# Antibody variants against Cas2

The target is the bacterial CRISPR-associated endonuclease Cas2.

Target sequence: MPYIICYDITSNKTRKIIHDTLITQGEKVNLSVFELDLKECKLNSLIIKLNLLINPKTDTIKIYKIPTKTYLNTITIGTNPISTNYI

Starting antibody Fv, numbered sequentially along each chain: VH: QVQLVESGGGVVRPGRSLRLSCAASGFTFSDYIMNWVRQAPGKGLEWVAYIGAFGDQKYYRDSVKGRFTISRDDSKNTLYLQMNSLRTEDTAVYYCARLLGFDYDDNGNFVASAVWGLGTTVTVSS VL: DIVMTQSPLSLSVTPGEPASISCRSSQSLLDDDGIYLLDWYLQKPGHSPQLLIYLASRRASGVPDRFSGSGSGTEYTLKISRVEAEDVGVYYCMQSDDDLYTFGQGTKLEIK

Folding the sequences together gives this model.
Amino acid sequence: MPYIICYDITSNKTRKIIHDTLITQGEKVNLSVFELDLKECKLNSLIIKLNLLINPKTDTIKIYKIPTKTYLNTITIGTNPISTNYI
Amino acid sequence: QVQLVESGGGVVRPGRSLRLSCAASGFTFSDYIMNWVRQAPGKGLEWVAYIGAFGDQKYYRDSVKGRFTISRDDSKNTLYLQMNSLRTEDTAVYYCARLLGFDYDDNGNFVASAVWGLGTTVTVSS
Amino acid sequence: DIVMTQSPLSLSVTPGEPASISCRSSQSLLDDDGIYLLDWYLQKPGHSPQLLIYLASRRASGVPDRFSGSGSGTEYTLKISRVEAEDVGVYYCMQSDDDLYTFGQGTKLEIK
């Protein structure tokens, strides 16, 4: 099931930990944006892990569920980066 | 108050059907994976099925697959279990459960929690 | 299916003494980011189950610090440093590492 995770994390340390957590689960497609293909039980576990990492007063994570047909019809303009260090 | 209340249990003969309902209150029901867990008399807990928060992911233990259907109606904050072709080994207390989930305290701090109903009894006997 | 095997299945403990319950999984419960998807529940007599430990080692809200969880891979342990009368009930480990969730058989804890 495709998901898009977007985050705005204030602390540089926390942002790196979030990035390192998400890179094991999916692909970085933009600055602070990941695409994940997960079973829902794994998404639930990821949400718990992310809650343990963030400061809820300063940090935001949004998770969008994308229907597979909609995801496969995505238009990419410019270079589609293979990210290794976007934080 | 966070609460789950099951209903629809009863005594039926093998081969018959029952529909269980679970009314949720005190939390945003649509955000969570929801589960049915059962416990036969004098036995341990046995996971039966779950339905994803979006309602399209459904998983069943092998022994009920094809006979039971889990569903949800988020507009009514209600979880369902349709049980067809009931067998004597389906005799149990059936719990509605939000297993490991996430809540927040008054200060907005994360709190890991689980919520279980009191259960509804299903007895399948000839 | 991932099989969860608990031992002992029954435990009788003098109040104030420690208790230890083990749970073994038929395959590793390690997630890709080093997290173990193993939870512990307690069902007190006449009650619904309640969450004690999540992610193998984290206490749920309101759980006394005499409860602790540990383990890795296929081996997990719940420890009670000093058993109290209110700890009576059946303890279950549960895995959510796979689409098909499974519980251990349960360990009944009683007071001597």

All structures and outcomes here are computed rather than measured, with each variant judged by how its predicted interface scores.

1. What happens when the starting design takes heavy-chain L100Y with light-chain D31M and R58Q? Predicted binding is reduced. In the start, heavy-chain Leu100 makes a backbone hydrogen bond to target Asn44, light-chain Arg58 rests on target Leu52, and light-chain Asp31 grazes target Gln25. The variant cannot be placed reliably, so which contacts survive is unknown.

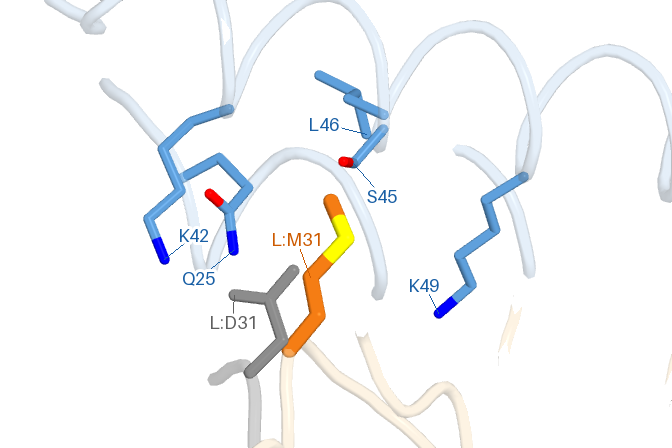
Light-chain D31M near target Gln25 and Lys49, with the old side chain gray, the new one orange and target residues blue. Dashes in these pictures mark polar contacts in a single prediction; some don't hold up in repeat predictions, and the text doesn't count them.

2. How do light-chain R58L, D97I and Y101L fare? They score far below the start. In CDR-L3, Asp97 originally holds target Lys42 through a salt bridge and a backbone hydrogen bond, while Tyr101 lies against target Cys41. Isoleucine cannot supply that charge, which may matter, but no dependable pose emerges to confirm it.

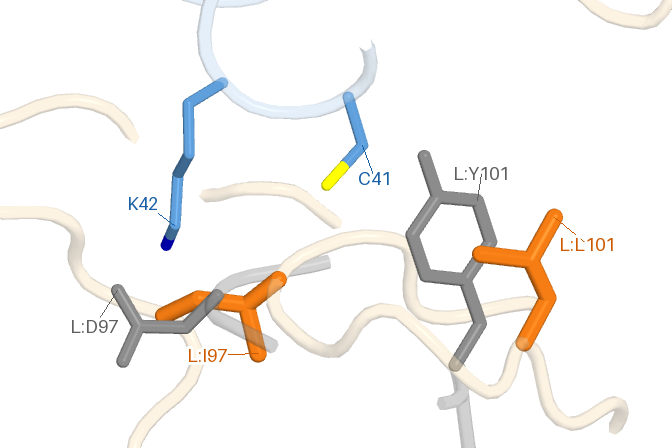
Light-chain D97I and Y101L beside target Cys41 and Lys42.

3. What about heavy-chain F54E and Q57N with light-chain D97W? Predicted binding is greatly reduced, and the start remains the current lead. The aromatic ring of heavy-chain Phe54, which meets target Tyr3, Glu40 and Lys65, becomes an acid that Glu40 could repel. The light-chain charge paired with target Lys42 also goes. With the new pose uncertain, both explanations are tentative.

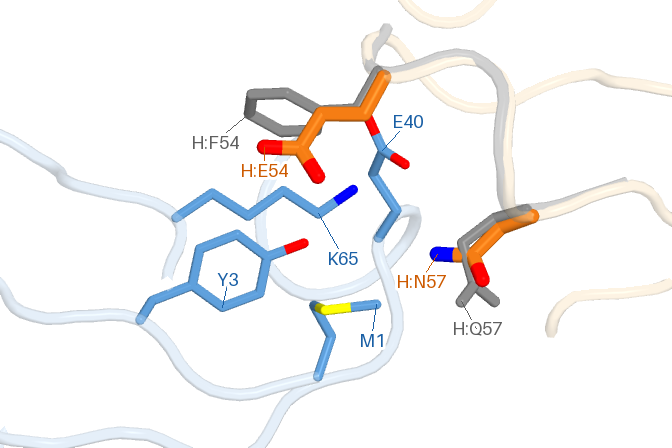
Heavy-chain F54E and Q57N, laid onto the earlier design's pose, near target Tyr3, Glu40 and Lys65.

4. Where do heavy-chain A53Y and F110R with light-chain I35Y land? This variant scores above the start and becomes the current lead. Heavy-chain Tyr53 keeps alanine's backbone hydrogen bond to target Glu40, adds packing against Leu43, Asn44 and Ile47 on the same helix, and hydrogen-bonds to Asn44. Heavy-chain Arg110 trades packing on target Ile48, Asn51 and Leu52 for a hydrogen bond to the Asn51 backbone. Light-chain position 35 stays against target Lys49. Either heavy-chain mutation could plausibly explain the gain.

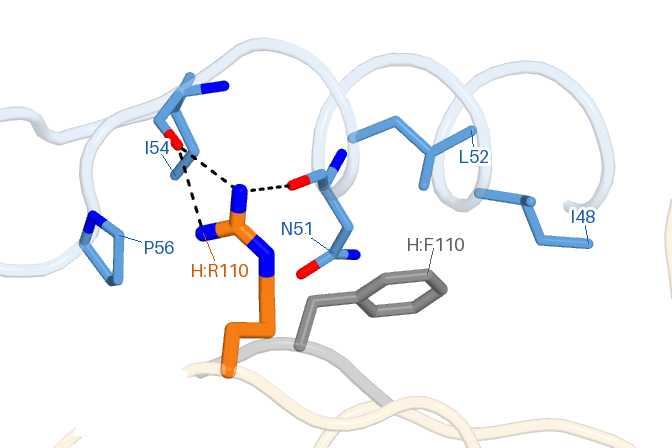
Heavy-chain F110R with target Ile48, Asn51, Leu52 and Ile54.

5. What follows from heavy-chain Y53F and Q57D plus light-chain D99E? Predicted binding is essentially unchanged, so none is kept. Heavy-chain Phe53 retains the helix packing but loses the hydrogen bond to target Asn44, and Asp57 puts a like charge beside target Glu40. Light-chain Glu99 turns a marginal contact with target Lys39 into a salt bridge. These effects may cancel, or each may be small.

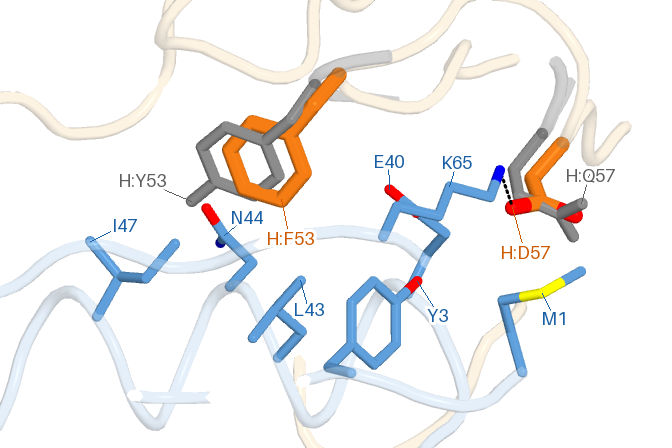
Heavy-chain Y53F and Q57D near target Glu40, Leu43, Asn44 and Ile47.

6. Does pairing heavy-chain G108M with light-chain Y35L help? Predicted binding is improved, and both carry forward. In CDR-H3, glycine scarcely reaches target Lys57, whereas methionine lies against both Pro56 and Lys57 of that loop. Light-chain Leu35 adds target Ile48 to the existing Lys49 contact. The extra nonpolar packing seems to outweigh the loss of salt bridges from light-chain Asp31 and Asp33 to target Lys49.

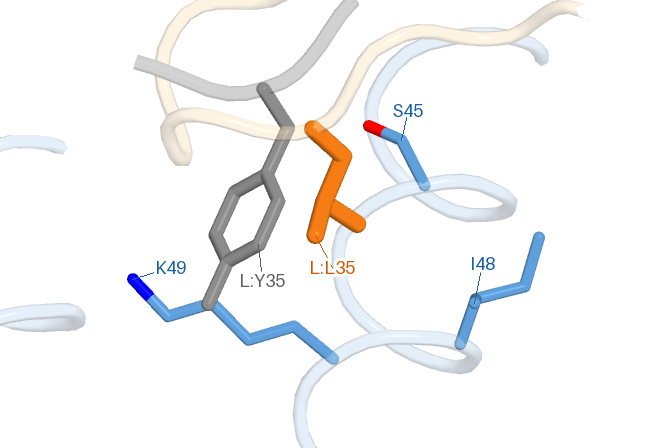
Light-chain Y35L beside target Ser45, Ile48 and Lys49.

7. How does the current lead respond to heavy-chain I33M, G52Q and F54L? The variant scores far below it. Beforehand, heavy-chain Ile33 and Gly52 only skim target Glu40, and Phe54 sits against target Tyr3 and Lys65. Losing the ring or crowding the glycine's space could be responsible, though the new pose is too uncertain to tell.

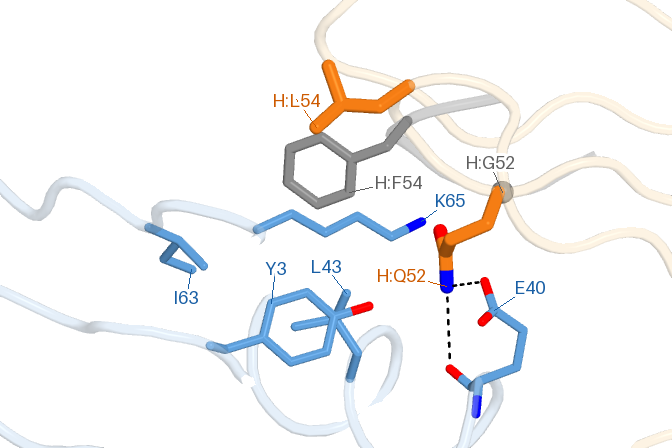
Heavy-chain F54L and G52Q near target Tyr3, Glu40 and Lys65.

8. What do heavy-chain Q57N and light-chain D98W do together? They reduce predicted binding. Heavy-chain Asn57 adds a hydrogen bond to the existing contact with target Glu40, but that glutamate loses its backbone hydrogen bond from heavy-chain Tyr53 and its packing with Tyr59. Light-chain Trp98, like the aspartate, hardly reaches target Cys41. A new hydrogen bond may not pay when neighbouring contacts shift.

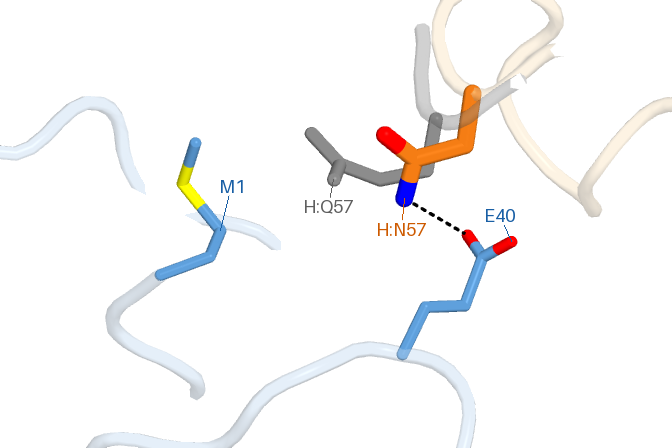
Heavy-chain Q57N with target Met1 and Glu40.

9. Is anything gained from heavy-chain F54M and Y59S with light-chain D99I? No, predicted binding falls sharply. Heavy-chain Met54 keeps target Lys65 but exchanges Tyr3 for Met1, and the short Ser59 gives up tyrosine's contact with target Glu40. Light-chain position 99 remains peripheral. The loss of aromatic packing in CDR-H2 is a likely cause.

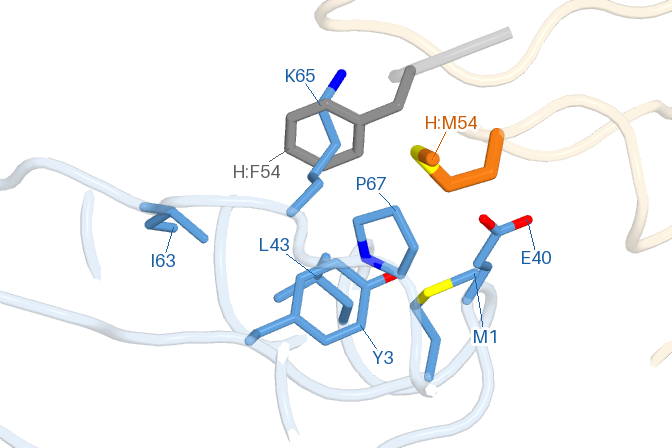
Heavy-chain F54M among target Met1, Tyr3 and Lys65.

10. How do heavy-chain I33S, Y59H and M108Y compare with the current lead? They score below it. Heavy-chain Ser33 loses an already faint contact, His59 does not maintain the packing on target Glu40, and Tyr108 touches target Lys57 without covering Pro56 as methionine does. Thinner packing probably contributes, despite new hydrogen bonds from heavy-chain Tyr50 to target Glu40 and Asn44.

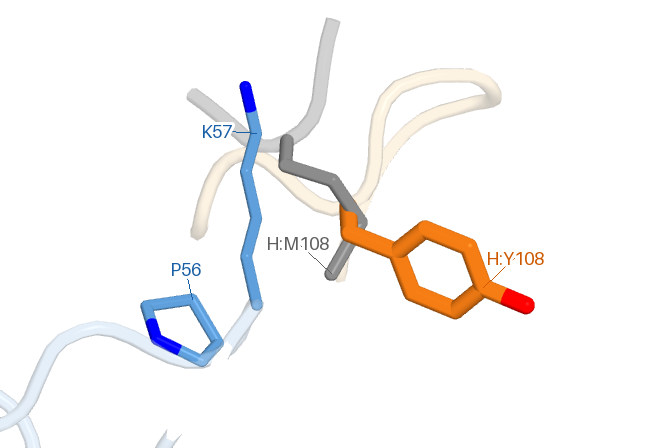
Heavy-chain M108Y beside target Pro56 and Lys57.

11. What if heavy-chain I33Y accompanies heavy-chain F54E? Predicted binding is greatly reduced, leaving variant 6 as the current lead. An acid replaces the ring lying against target Tyr3 and Lys65, while a bulkier residue enters near target Glu40 and Asn44. No trustworthy pose results, but the outcome matches the other variants that replace heavy-chain Phe54.

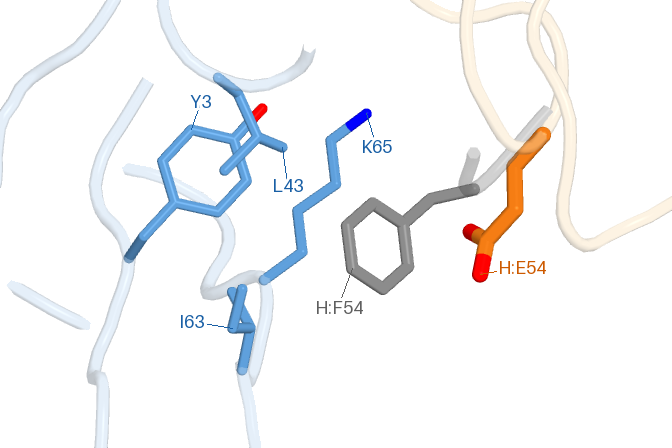
Heavy-chain F54E near target Tyr3, Leu43, Ile63 and Lys65.

12. What comes of light-chain D33L and D97F? Predicted binding is improved, making this the current lead. Light-chain Leu33 gives up aspartate's hydrogen bond to target Gln25, keeps the backbone hydrogen bond to target Lys49, and extends its packing from Lys49 to Gln25, Ser45 and Leu46. Light-chain position 97 only brushes target Cys41 before and after. The contacts suggest that leucine suits this partly nonpolar patch, although the two mutations are not separated.

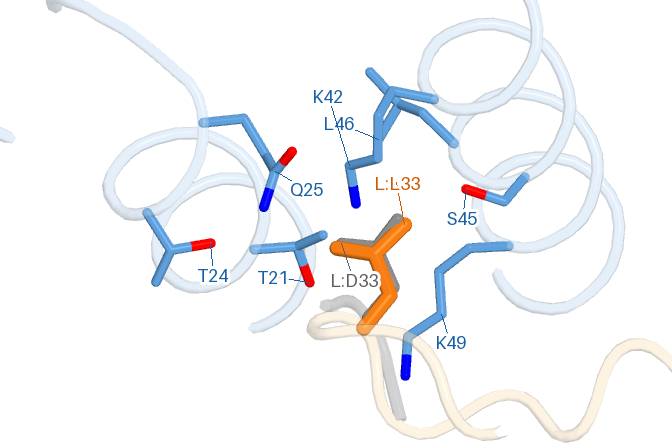
Light-chain D33L among target Gln25, Ser45, Leu46 and Lys49.

13. Do heavy-chain D56T and Y59R with light-chain D31T help? The variant scores below the current lead. Heavy-chain Thr56 still touches target Lys65 but cannot form aspartate's salt bridge, Arg59 lets go of target Glu40, and light-chain Thr31 loses the hydrogen bond to target Ser45. Any of these losses could contribute.

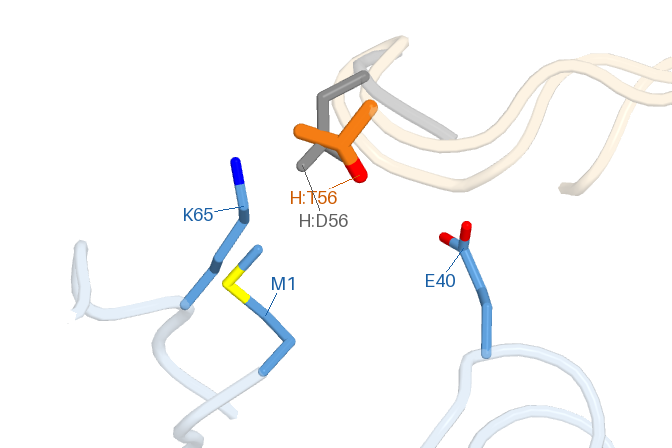
Heavy-chain D56T with target Met1, Glu40 and Lys65.

14. Where do light-chain L33D and D98W leave the design? It scores far below the current lead. Light-chain Asp33 gains a hydrogen bond to target Gln25 and a salt bridge with target Lys42, but surrenders leucine's packing on target Gln25, Ser45 and Leu46. Light-chain Trp98 moves into closer contact with target Cys41. This supports a preference for leucine at position 33, though D98W also appears in the lower-scoring variant 8 and may share the blame.

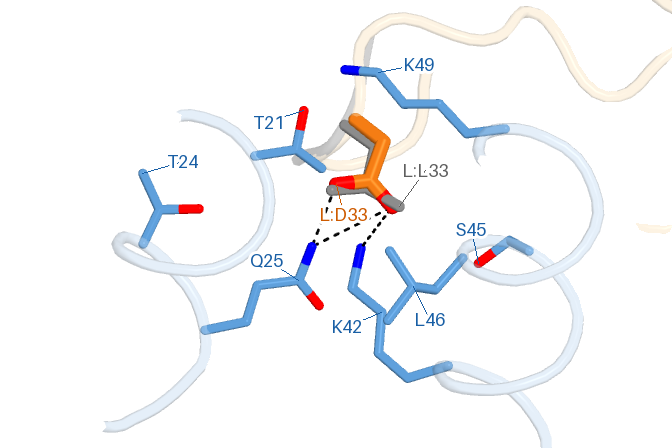
Light-chain L33D near target Gln25, Lys42, Leu46 and Lys49.

15. What is the effect of heavy-chain Y53F and D56N? Predicted binding is reduced, and neither is kept. Heavy-chain Phe53 preserves the packing but lacks the hydrogen bond to target Asn44, while Asn56 loses both packing and the salt bridge with target Lys65. Because Y53F is tolerated in variant 5, and variant 13 also removes this salt bridge, the missing charge is the likelier cause.

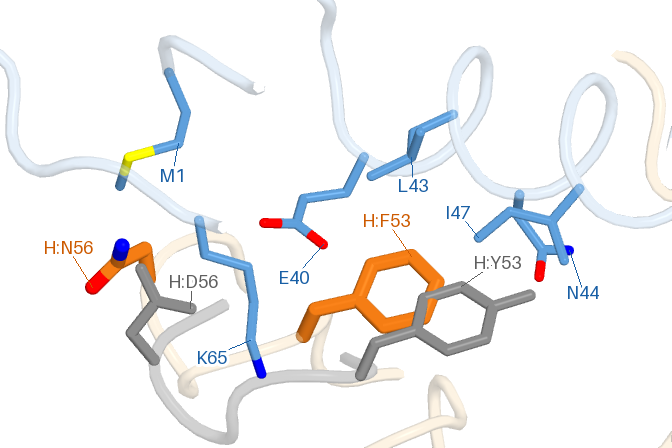
Heavy-chain Y53F and D56N near target Glu40, Asn44 and Lys65.

The best design overall is variant 12, which scores far above the start. It carries heavy-chain A53Y, G108M and F110R with light-chain D33L, I35L and D97F.

Final sequence: VH: QVQLVESGGGVVRPGRSLRLSCAASGFTFSDYIMNWVRQAPGKGLEWVAYIGYFGDQKYYRDSVKGRFTISRDDSKNTLYLQMNSLRTEDTAVYYCARLLGFDYDDNMNRVASAVWGLGTTVTVSS VL: DIVMTQSPLSLSVTPGEPASISCRSSQSLLDDLGLYLLDWYLQKPGHSPQLLIYLASRRASGVPDRFSGSGSGTEYTLKISRVEAEDVGVYYCMQSFDDLYTFGQGTKLEIK

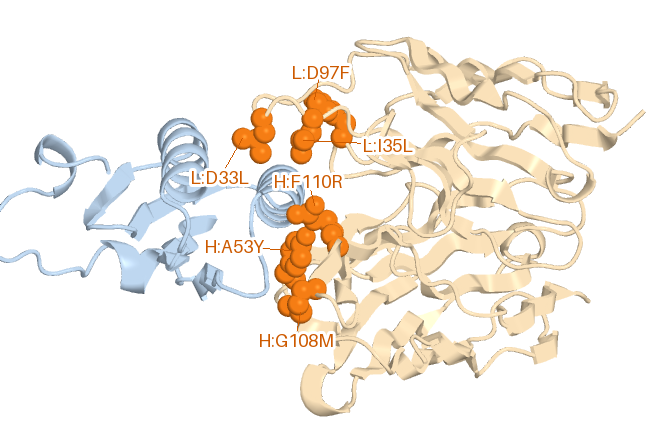
The final complex, with the target pale blue, the binder pale orange and side chains that differ from the start as orange spheres.

The predictions favor a binder that covers the target helix from Glu40 to Leu52 and grips its flanks, although mutations always come in groups here, so each preference is an inference. On the heavy chain, they favor an aromatic residue at 53 against target Leu43, Asn44 and Ile47, phenylalanine at 54 against target Tyr3 and Lys65, an acid at 56 for target Lys65, and tyrosine at 59 over target Glu40. Further along, heavy-chain Met108 covers target Pro56 and Lys57, while heavy-chain Arg110 hydrogen-bonds to the target backbone at Asn51, Leu52 and Ile54.

On the light chain, the predictions favor leucines at 33 and 35, which together cover target Gln25, Ser45, Leu46, Ile48 and Lys49. They disfavor replacing heavy-chain Phe54 or Tyr59, neutralizing heavy-chain Asp56, placing tryptophan at light-chain 98, or trading the packing of light-chain Leu33 for a charged contact.